# Tuning an antibody against a Gemmobacter heavy metal transport protein

The target, a heavy metal transport/detoxification protein from Gemmobacter aquaticus: MIRFNIPDMNCGHCRASIEAALTPMPGVNALRFDIDGRMIEVEGDAPAAEIIQVLDAIGFPAKVLG

The starting antibody Fv: VH: QVQLQESGPGLVKPSETLSLTCSISGVSVNSDYWSWIRQSPGKGLEWIGYIFHSRFIKYNPSLKSRLTISVDTSKNQFSLKITSVTAADTAVYYCASIKVSGPPAFEYWGQGTPVTVSS VL: EIVLTQSPATLSVSPGGRASLSCRASQSIRNHLSWYQQKPGQAPRLVIYGASRRATDISPRFSGSRSGTDFNLTISRMQSGDFAVYFCQQRNSWPLTFGQGTKLEIK

In silico complex, binder last:
Amino acid sequence: MIRFNIPDMNCGHCRASIEAALTPMPGVNALRFDIDGRMIEVEGDAPAAEIIQVLDAIGFPAKVLG
Amino acid sequence: QVQLQESGPGLVKPSETLSLTCSISGVSVNSDYWSWIRQSPGKGLEWIGYIFHSRFIKYNPSLKSRLTISVDTSKNQFSLKITSVTAADTAVYYCASIKVSGPPAFEYWGQGTPVTVSS
Amino acid sequence: EIVLTQSPATLSVSPGGRASLSCRASQSIRNHLSWYQQKPGQAPRLVIYGASRRATDISPRFSGSRSGTDFNLTISRMQSGDFAVYFCQQRNSWPLTFGQGTKLEIK
Repeated sequence: MIRFNIPDMNCGHCRASIEAALTPMPGVNALRFDIDGRMIEVEGDAPAAEIIQVLDAIGFPAKVLG
Repeated sequence: QVQLQESGPGLVKPSETLSLTCSISGVSVNSDYWSWIRQSPGKGLEWIGYIFHSRFIKYNPSLKSRLTISVDTSKNQFSLKITSVTAADTAVYYCASIKVSGPPAFEYWGQGTPVTVSS
Repeated sequence: EIVLTQSPATLSVSPGGRASLSCRASQSIRNHLSWYQQKPGQAPRLVIYGASRRATDISPRFSGSRSGTDFNLTISRMQSGDFAVYFCQQRNSWPLTFGQGTKLEIK
């Protein structure tokens, strides 16, 4: 599991967009959202760098959280 | 309505480069996951790679050293190049897409274009 | 890479009958499996996604199920348009892979 901070994720439409973009990725097996914390958890073996690239492409720059 | 159409030469000589283009209508090439998939009697259906938002590209590792997938936003197209082709690259080539807001599966397909690698 | 093994290679069914096609994954793929129908000279068509969800405009005669790493496609009351080749496909792990297909033919 890898956690990402997504500062621009602030509403339900943001969650829906992120979920729709990440769900087709191989190795993204489950997603957990914390809108108030601006954070997502990604379960699976997709590389964090690839997840960040997809998130950046849809307008949600992200950073890995420890 | 989303429509995909493959185009390119049907015959390619061994050791040369296979080049195909997929023309997209009904949606922007920047909106979805766009894939190349090929089908041959020996290997069945094989996923070649995809591109998302003109920036994120992933290749099948079995082919990756010979592949380039690219986008031409002005023409609303994406393309496939495979270098150094052999008879093993003879197949019907499809472009296909996973729509971001739809089922996470290949919902849209082109008609397919046959490519033969032969002298 | 994940291998999808389909069985049988060919299945003969009488019109009006019931077909059951199998796809087994070499490791866990959760519900990240789709089924496609392909008729001669045509591109594959999405039938089932998420192991059991029907794609748009797919008859309820088509049903998908999962038990662990074993997946089944069932077609009841077979019609002439259902005789085709069927492929399973996984999206759980990179690279995306397909099964080798099951040809469903008229008995």

The site spans a helix carrying Ala20, Ala21 and Thr23, a loop from Pro24 to Val28, a strand beginning at Asn29, and another helix running from Glu50 to Ile58. Residues are numbered sequentially along each chain, without an antibody numbering scheme.

All structures and binding effects here come from computation, not measurement. Each variant is built on the baseline, the best design so far, and compared with it.

## 1. A serine in CDR-L3

What does light-chain Asn92→Ser do to the strength of the complex?

Prediction: Nothing notable. Serine keeps the backbone-to-backbone hydrogen bond with the target's Gly27, which needs no particular side chain. It adds a hydrogen bond to the target's Asn29 without evident benefit, so the baseline stays.

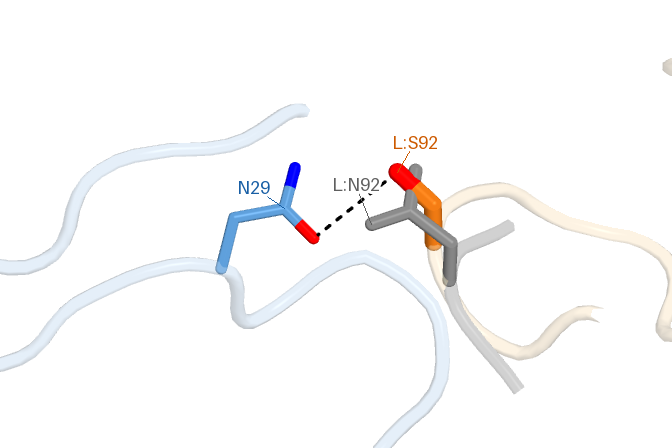
Light-chain Asn92→Ser beside target Asn29, with the old side chain gray, the new one orange and target residues blue. Only one of the repeated predictions is pictured each time, with dashes for its possible hydrogen bonds; the description keeps to bonds found in a majority of the models.

## 2. Both CDR3 loops

Would heavy-chain Val100→Asn with light-chain Asn92→Tyr be a gain or a loss for binding?

Prediction: Neither. Asn100 rests against the target's Ala20 as valine does, and Tyr92 preserves the backbone bond to target Gly27. Heavy-chain Tyr50 and Phe56 lose touch with target Pro26 and Met25, respectively, at no apparent net cost. Neither swap is kept.

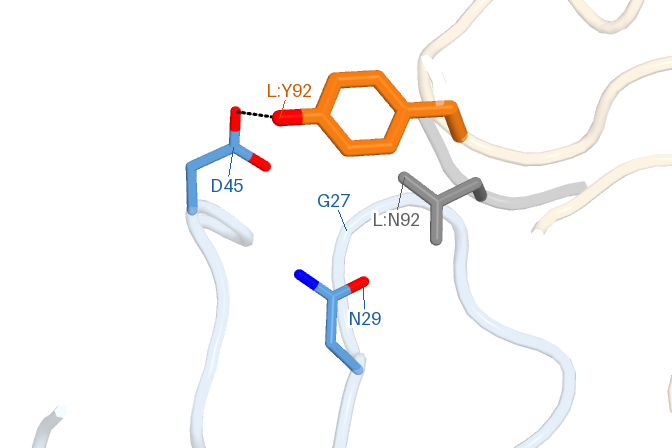
Light-chain Asn92→Tyr with target Gly27, Asn29 and Asp45.

## 3. CDR-H2 and CDR-L3

Would you expect heavy-chain Lys58→Tyr with light-chain Leu96→Asn to destabilise the complex?

Prediction: Yes, it is likely destabilised, and no reliable pose emerges. In the baseline, Lys58 forms a salt bridge with the target's Glu50, and Leu96 lies against its Pro26. The swaps remove a complementary charge and a hydrophobic surface, and either loss could be responsible.

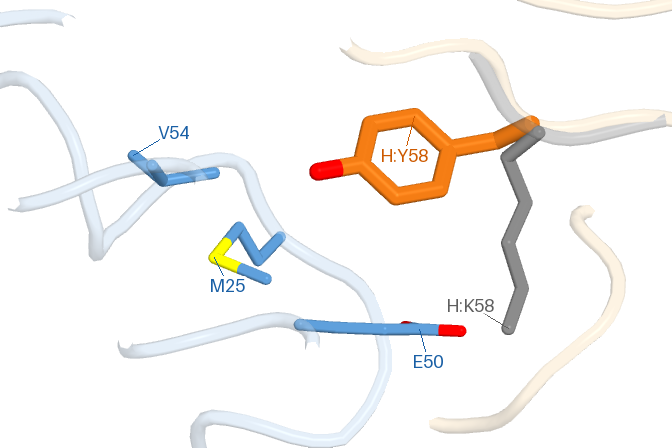
Heavy-chain Lys58→Tyr, overlaid on the earlier pose, with target Met25, Glu50 and Val54.

## 4. Heavy-chain positions 56 and 100

Is the variant with heavy-chain Phe56→Tyr and Val100→Asn worse at binding than the baseline?

Prediction: No, it's far better, and it becomes the baseline. In CDR-H2, Tyr56 gives up phenylalanine's contact with target Met25 but still lies along Glu50, Gln53 and Val54, and now hydrogen-bonds to Glu50. Asn100 only grazes target Ala20.

Elsewhere, heavy-chain His53 reaches target Ile58 and light-chain Trp94 reaches target Glu50, while heavy-chain Tyr50 and light-chain Leu96 ease off target Pro26. A hydroxyl meeting a carboxylate is a plausible source of the gain, though this pair of swaps cannot establish that.

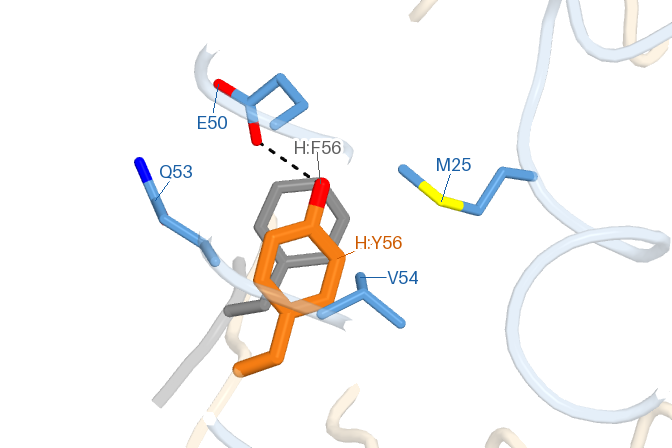
Heavy-chain Phe56→Tyr with target Met25, Glu50, Gln53 and Val54.

## 5. A leucine in CDR-H1

What is your best estimate: does heavy-chain Tyr33→Leu strengthen, weaken or preserve binding?

Prediction: It weakens binding greatly, leaving no dependable pose. Tyr33 hydrogen-bonds to the backbone of the target's Ala21 and packs against its Pro24. Leucine has neither the hydroxyl nor the flat ring, so hydrophobicity alone seems insufficient.

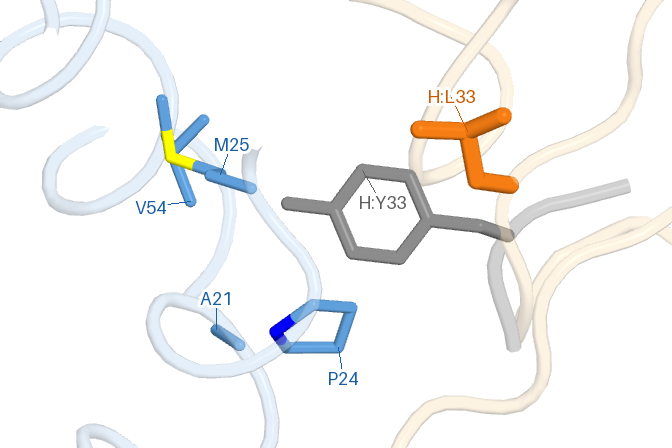
Heavy-chain Tyr33→Leu with target Ala21, Pro24, Met25 and Val54.

## 6. An asparagine in CDR-L3

What does light-chain Arg91→Asn do to the strength of the complex?

Prediction: It strengthens it, giving a new baseline. Arginine hydrogen-bonds to the target's backbone at Thr23, whereas asparagine bonds at Pro24. Heavy-chain Pro104 also settles against Pro24, while heavy-chain Arg55 loses a backbone bond to target Asp56. A short, neutral side chain may fit this uncharged stretch more easily than a long cation.

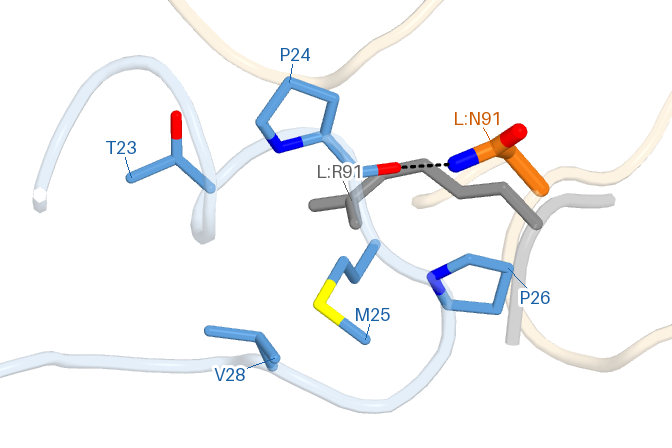
Light-chain Arg91→Asn with target Thr23, Pro24, Met25, Pro26 and Val28.

## 7. Phenylalanine and lysine

Would heavy-chain Tyr56→Phe with light-chain Asn91→Lys be a gain or a loss for binding?

Prediction: A large loss. Phe56 regains target Met25 but cannot hydrogen-bond to Glu50. Lys91 touches target Pro24 and bonds to the Thr23 backbone, much as arginine does, and heavy-chain Pro104 shifts from Pro24 to Thr23. Both positions return to roughly their starting chemistry, so either may contribute.

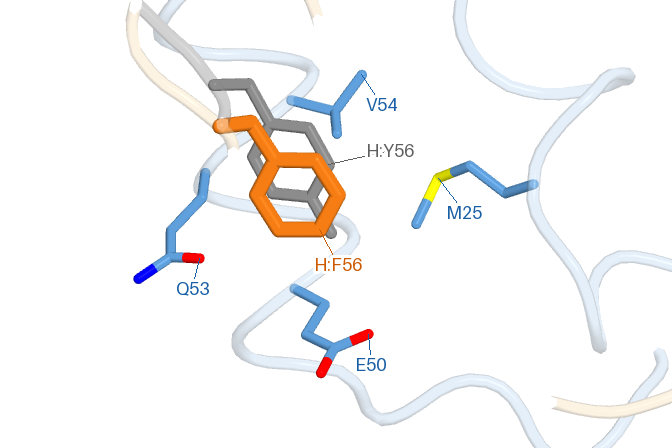
Heavy-chain Tyr56→Phe with target Met25, Glu50, Gln53 and Val54.

## 8. Leucine and methionine

Would you expect heavy-chain Tyr56→Leu with light-chain Asn91→Met to destabilise the complex?

Prediction: Yes, it is likely destabilised severely, and the pose becomes uncertain. These nonpolar side chains cannot reproduce Tyr56's hydrogen bond to target Glu50 or Asn91's to the target's Pro24 backbone. Leucine also lacks the ring that lies along the helix. Their separate costs are unknown.

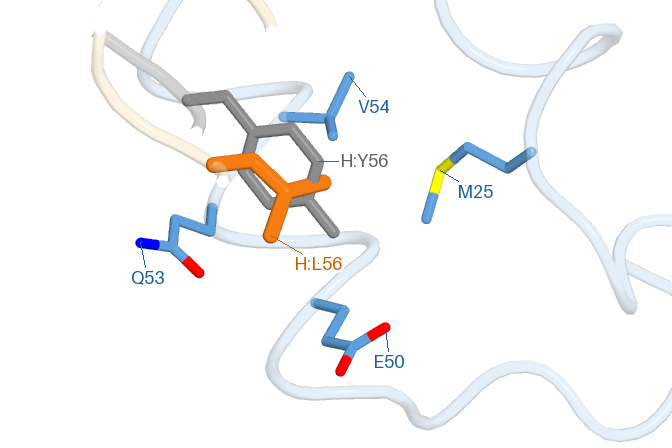
Heavy-chain Tyr56→Leu with target Met25, Glu50, Gln53 and Val54.

## 9. CDR-H1 and CDR-L3

Is the variant with heavy-chain Tyr33→Val and light-chain Asn92→Gly worse at binding than the baseline?

Prediction: Yes, far worse, with no trustworthy pose. Valine, like leucine, cannot supply Tyr33's bond to target Ala21 or its broad face against Pro24. Glycine could in principle keep the backbone bond to target Gly27, but may loosen the loop. The earlier leucine result makes position 33 the likelier cause.

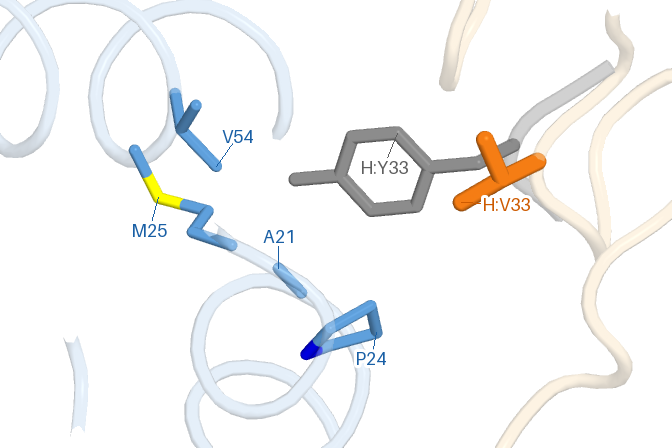
Heavy-chain Tyr33→Val, overlaid on the earlier pose, with target Ala21, Pro24, Met25 and Val54.

## 10. Arginine and threonine

By your best estimate, does heavy-chain Phe52→Arg with light-chain Asn92→Thr strengthen, weaken or preserve binding?

Prediction: It weakens binding sharply, and no convincing pose is found. Phe52, in CDR-H2, covers the target's Ala21, Val54 and Ile58, a hydrophobic patch where arginine's charge would probably be unwelcome. Asn92 binds target Gly27 through its backbone, which threonine might also do, but that swap is not tested alone.

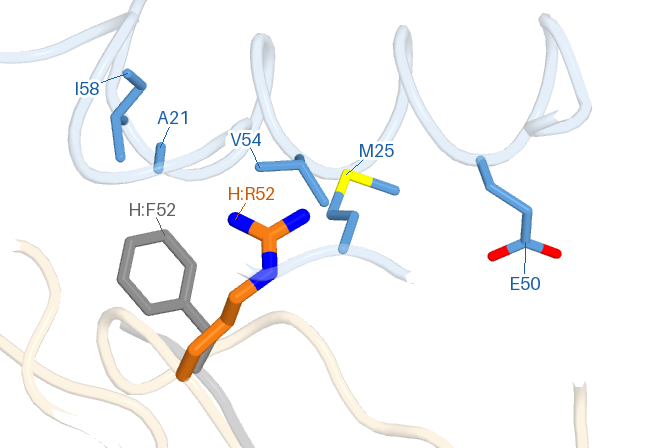
Heavy-chain Phe52→Arg, overlaid on the earlier pose, with target Ala21, Met25, Glu50, Val54 and Ile58.

## 11. A glycine in CDR-H2

What does heavy-chain Phe52→Gly do to the strength of the complex?

Prediction: It weakens it greatly, again without a reliable pose. Glycine leaves nothing to cover the target's Ala21, Val54 and Ile58, and may make the loop more flexible. This single swap suggests that the ring helps hold the interface together.

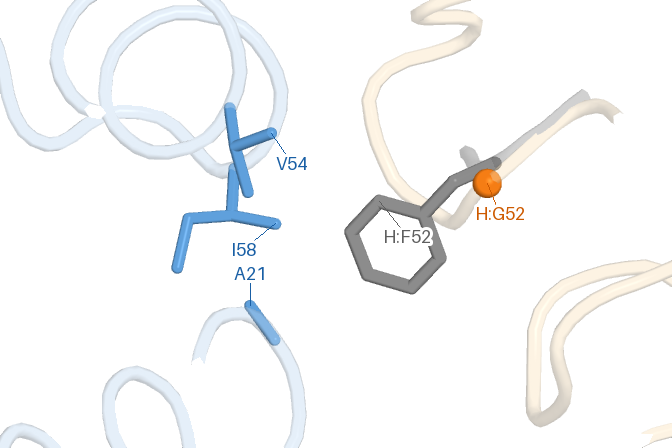
Heavy-chain Phe52→Gly, overlaid on the earlier pose, with target Ala21, Val54 and Ile58.

## 12. Acidic side chains on both chains

Would heavy-chain Tyr50→Glu with light-chain Ser93→Asp be a gain or a loss for binding?

Prediction: A large loss, with the pose unresolved. Both original residues only brush the target's Pro26, so lost contacts explain little. Placing negative charges beside a nonpolar proline may be costly, or Tyr50 may support the antibody's own loops.

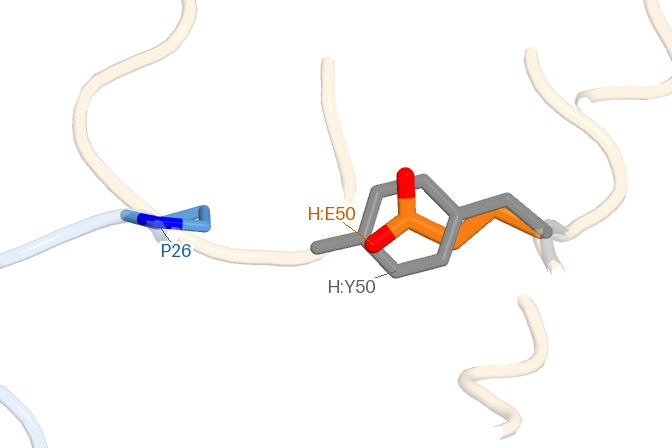
Heavy-chain Tyr50→Glu, overlaid on the earlier pose, with target Pro26.

## 13. An aspartate in CDR-H2

Would you expect heavy-chain His53→Asp to destabilise the complex?

Prediction: Yes, it is likely destabilised. Histidine lies against the target's Ala57 and Ile58, while aspartate keeps only Ile58. A small, charged side chain probably makes a poorer cover for this nonpolar helix end.

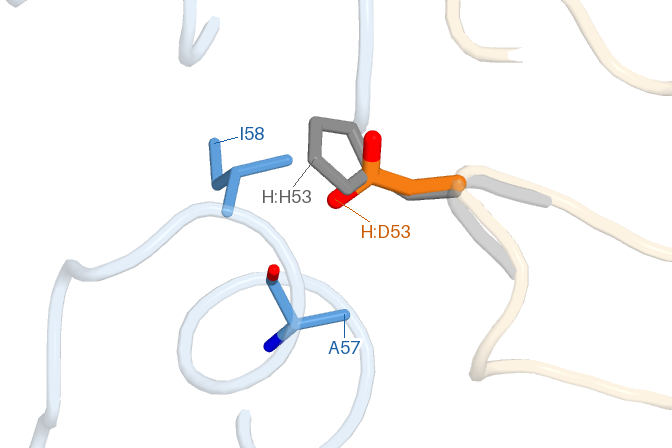
Heavy-chain His53→Asp with target Ala57 and Ile58.

## 14. Neighbours in CDR-H2

Is the variant with heavy-chain Tyr56→Phe and Ile57→Thr worse at binding than the baseline?

Prediction: Yes, far worse. Phe56 still packs along the target's Glu50, Gln53 and Val54, but the hydrogen bond to Glu50 disappears. Light-chain Trp94 also loses target Met25 and Glu50. Neither isoleucine nor threonine at 57 steadily touches the target, which points toward the missing hydroxyl without excluding an indirect effect.

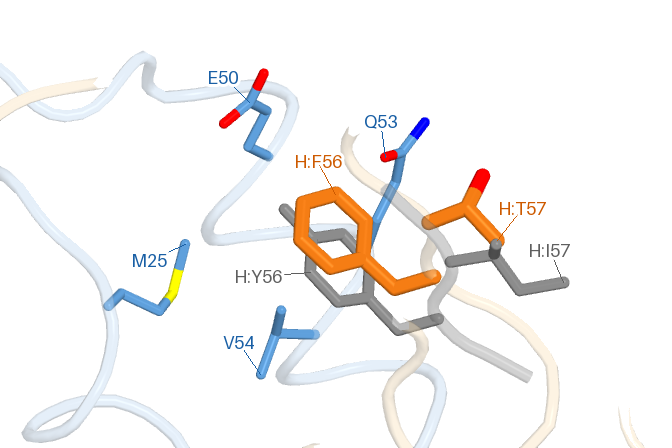
Heavy-chain Tyr56→Phe and Ile57→Thr with target Met25, Glu50, Gln53 and Val54.

## 15. CDR-H1 and CDR-H3

What is your best estimate: does heavy-chain Asp32→Gln with Gly102→Ile strengthen, weaken or preserve binding?

Prediction: It strengthens binding, and both swaps enter the baseline. Position 32 has no steady target contact before or after. Gly102 has none either, but Ile102 packs against the target's Thr23, Val28 and Asn29. That added surface plausibly explains the gain, although the swaps are never separated.

Heavy-chain Tyr33, Phe52 and Tyr56 also gain packing with target Ala21, Ala20 and Met25, respectively. Tyr56 keeps its bond to target Glu50 but no longer packs on it, and light-chain Asn91 loses its bond to target Pro24.

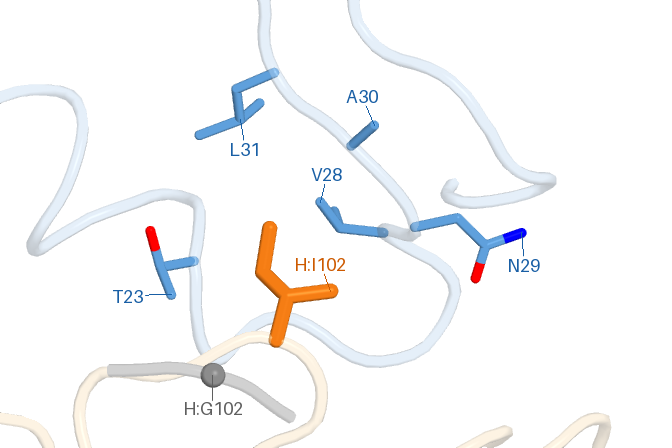
Heavy-chain Gly102→Ile, with the old binder overlaid on the new pose, beside target Thr23, Val28, Asn29, Ala30 and Leu31.

## 16. Leucine and serine

What does heavy-chain Phe52→Leu with light-chain Asn92→Ser do to the strength of the complex?

Prediction: It weakens it. Leu52 retains the target's Ala21 and Ile58 but loses Ala20 and Val54, while Ser92 keeps the backbone bond to target Gly27. Among other shifts, heavy-chain Arg55 gains a salt bridge to target Asp56, and light-chain Arg30 loses one to target Asp45. Serine made little difference earlier, so leucine's smaller footprint is the likelier explanation.

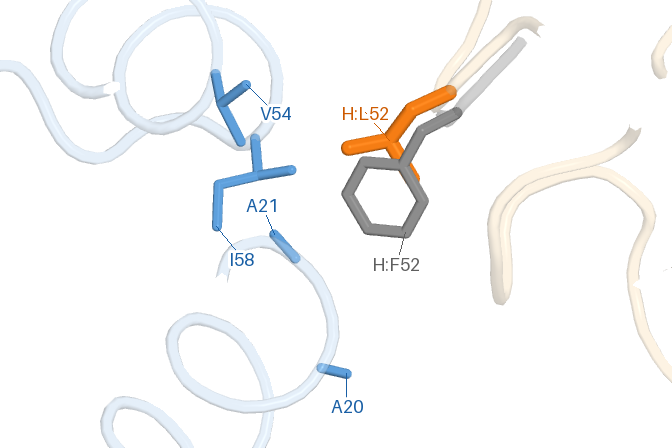
Heavy-chain Phe52→Leu with target Ala20, Ala21, Val54 and Ile58.

## 17. Isoleucine and lysine

Would heavy-chain His53→Ile with Tyr56→Lys be a gain or a loss for binding?

Prediction: A large loss, with no credible pose. The swaps replace His53, which touches target Ile58, and Tyr56, which bonds to target Glu50 and covers Met25, Gln53 and Val54. Lysine could in principle pair with Glu50, but its flexible chain is probably a poor substitute for the ring. Isoleucine's share is unknown.

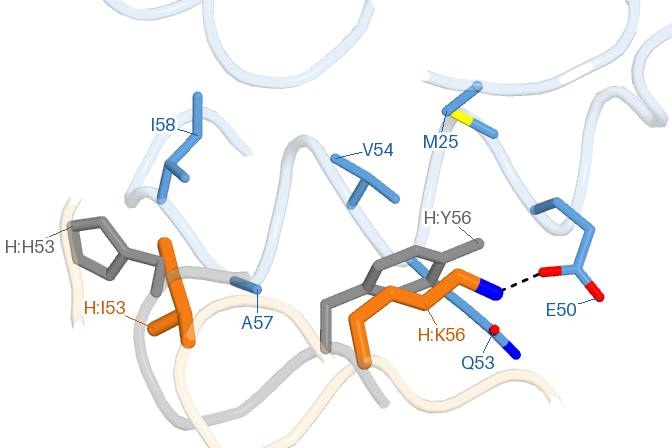
Heavy-chain Tyr56→Lys and His53→Ile with target Met25, Glu50, Gln53, Val54, Ala57 and Ile58.

## 18. Heavy-chain position 56

Would you expect heavy-chain Tyr56→Phe alone to destabilise the complex?

Prediction: Yes, it is likely destabilised severely. Phenylalanine keeps the target's Met25 and Val54 but loses Gln53 and the hydrogen bond to Glu50. Light-chain Trp94 also slips off Met25, and new hydrogen bonds from heavy-chain Asn100 to target Thr23 and light-chain Arg30 to target Asn29 do not compensate. Only the hydroxyl is removed, making this the clearest evidence for its importance.

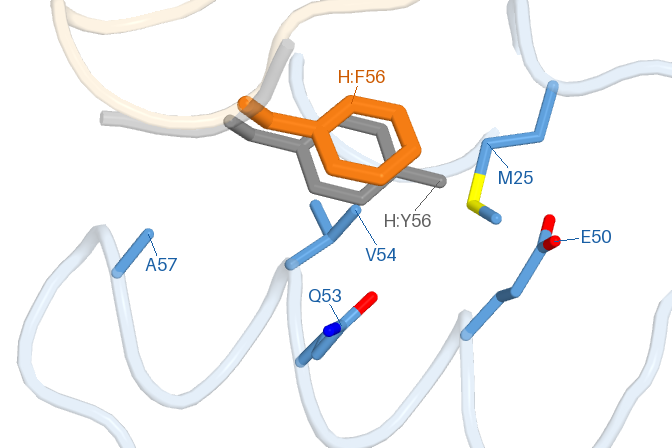
Heavy-chain Tyr56→Phe with target Met25, Glu50, Gln53, Val54 and Ala57.

## What this target wants

The best design is variant 15: VH: QVQLQESGPGLVKPSETLSLTCSISGVSVNSQYWSWIRQSPGKGLEWIGYIFHSRYIKYNPSLKSRLTISVDTSKNQFSLKITSVTAADTAVYYCASIKNSIPPAFEYWGQGTPVTVSS VL: EIVLTQSPATLSVSPGGRASLSCRASQSIRNHLSWYQQKPGQAPRLVIYGASRRATDISPRFSGSRSGTDFNLTISRMQSGDFAVYFCQQNNSWPLTFGQGTKLEIK

It carries heavy-chain Asp32→Gln, Phe56→Tyr, Val100→Asn and Gly102→Ile, plus light-chain Arg91→Asn. It is predicted to bind far better than the start, with a confidently modelled interface.

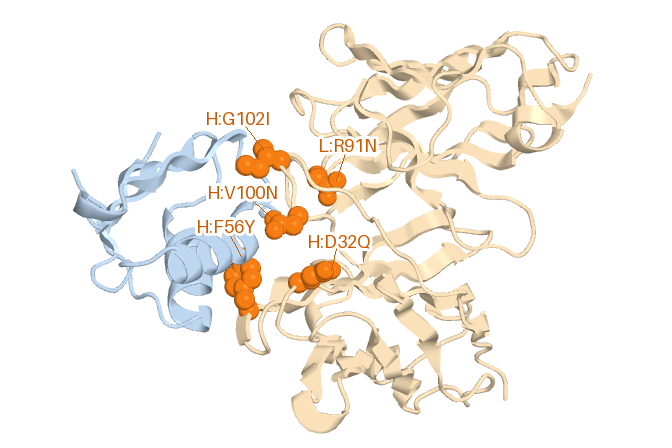
The whole final complex, with the target pale blue, the binder pale orange and side chains that differ from the start as orange spheres.

The predictions favor an aromatic core on the heavy chain: Tyr33 bonding to the target's Ala21 backbone beside Pro24, Phe52 covering the hydrophobic patch between the helices, and Tyr56 offering its hydroxyl to target Glu50. They also favor His53 over aspartate. With less certainty, since the swaps come in pairs, they support Lys58 near target Glu50 and a hydrophobic side chain at heavy-chain 102 reaching toward target Val28.

On the light chain, they favor short, neutral asparagine over arginine at 91, even though its hydrogen bond does not persist. Position 92 binds through its backbone and tolerates serine or tyrosine. Trp94 lies across the target's Met25, Pro26, Pro47 and Glu50, but no variant tests it.

The changes to avoid, by these predictions, are shrinking the core aromatics, removing the hydroxyl from heavy-chain Tyr56 and, probably, placing charges against the target's nonpolar surfaces around Pro26, Val54 and Ile58.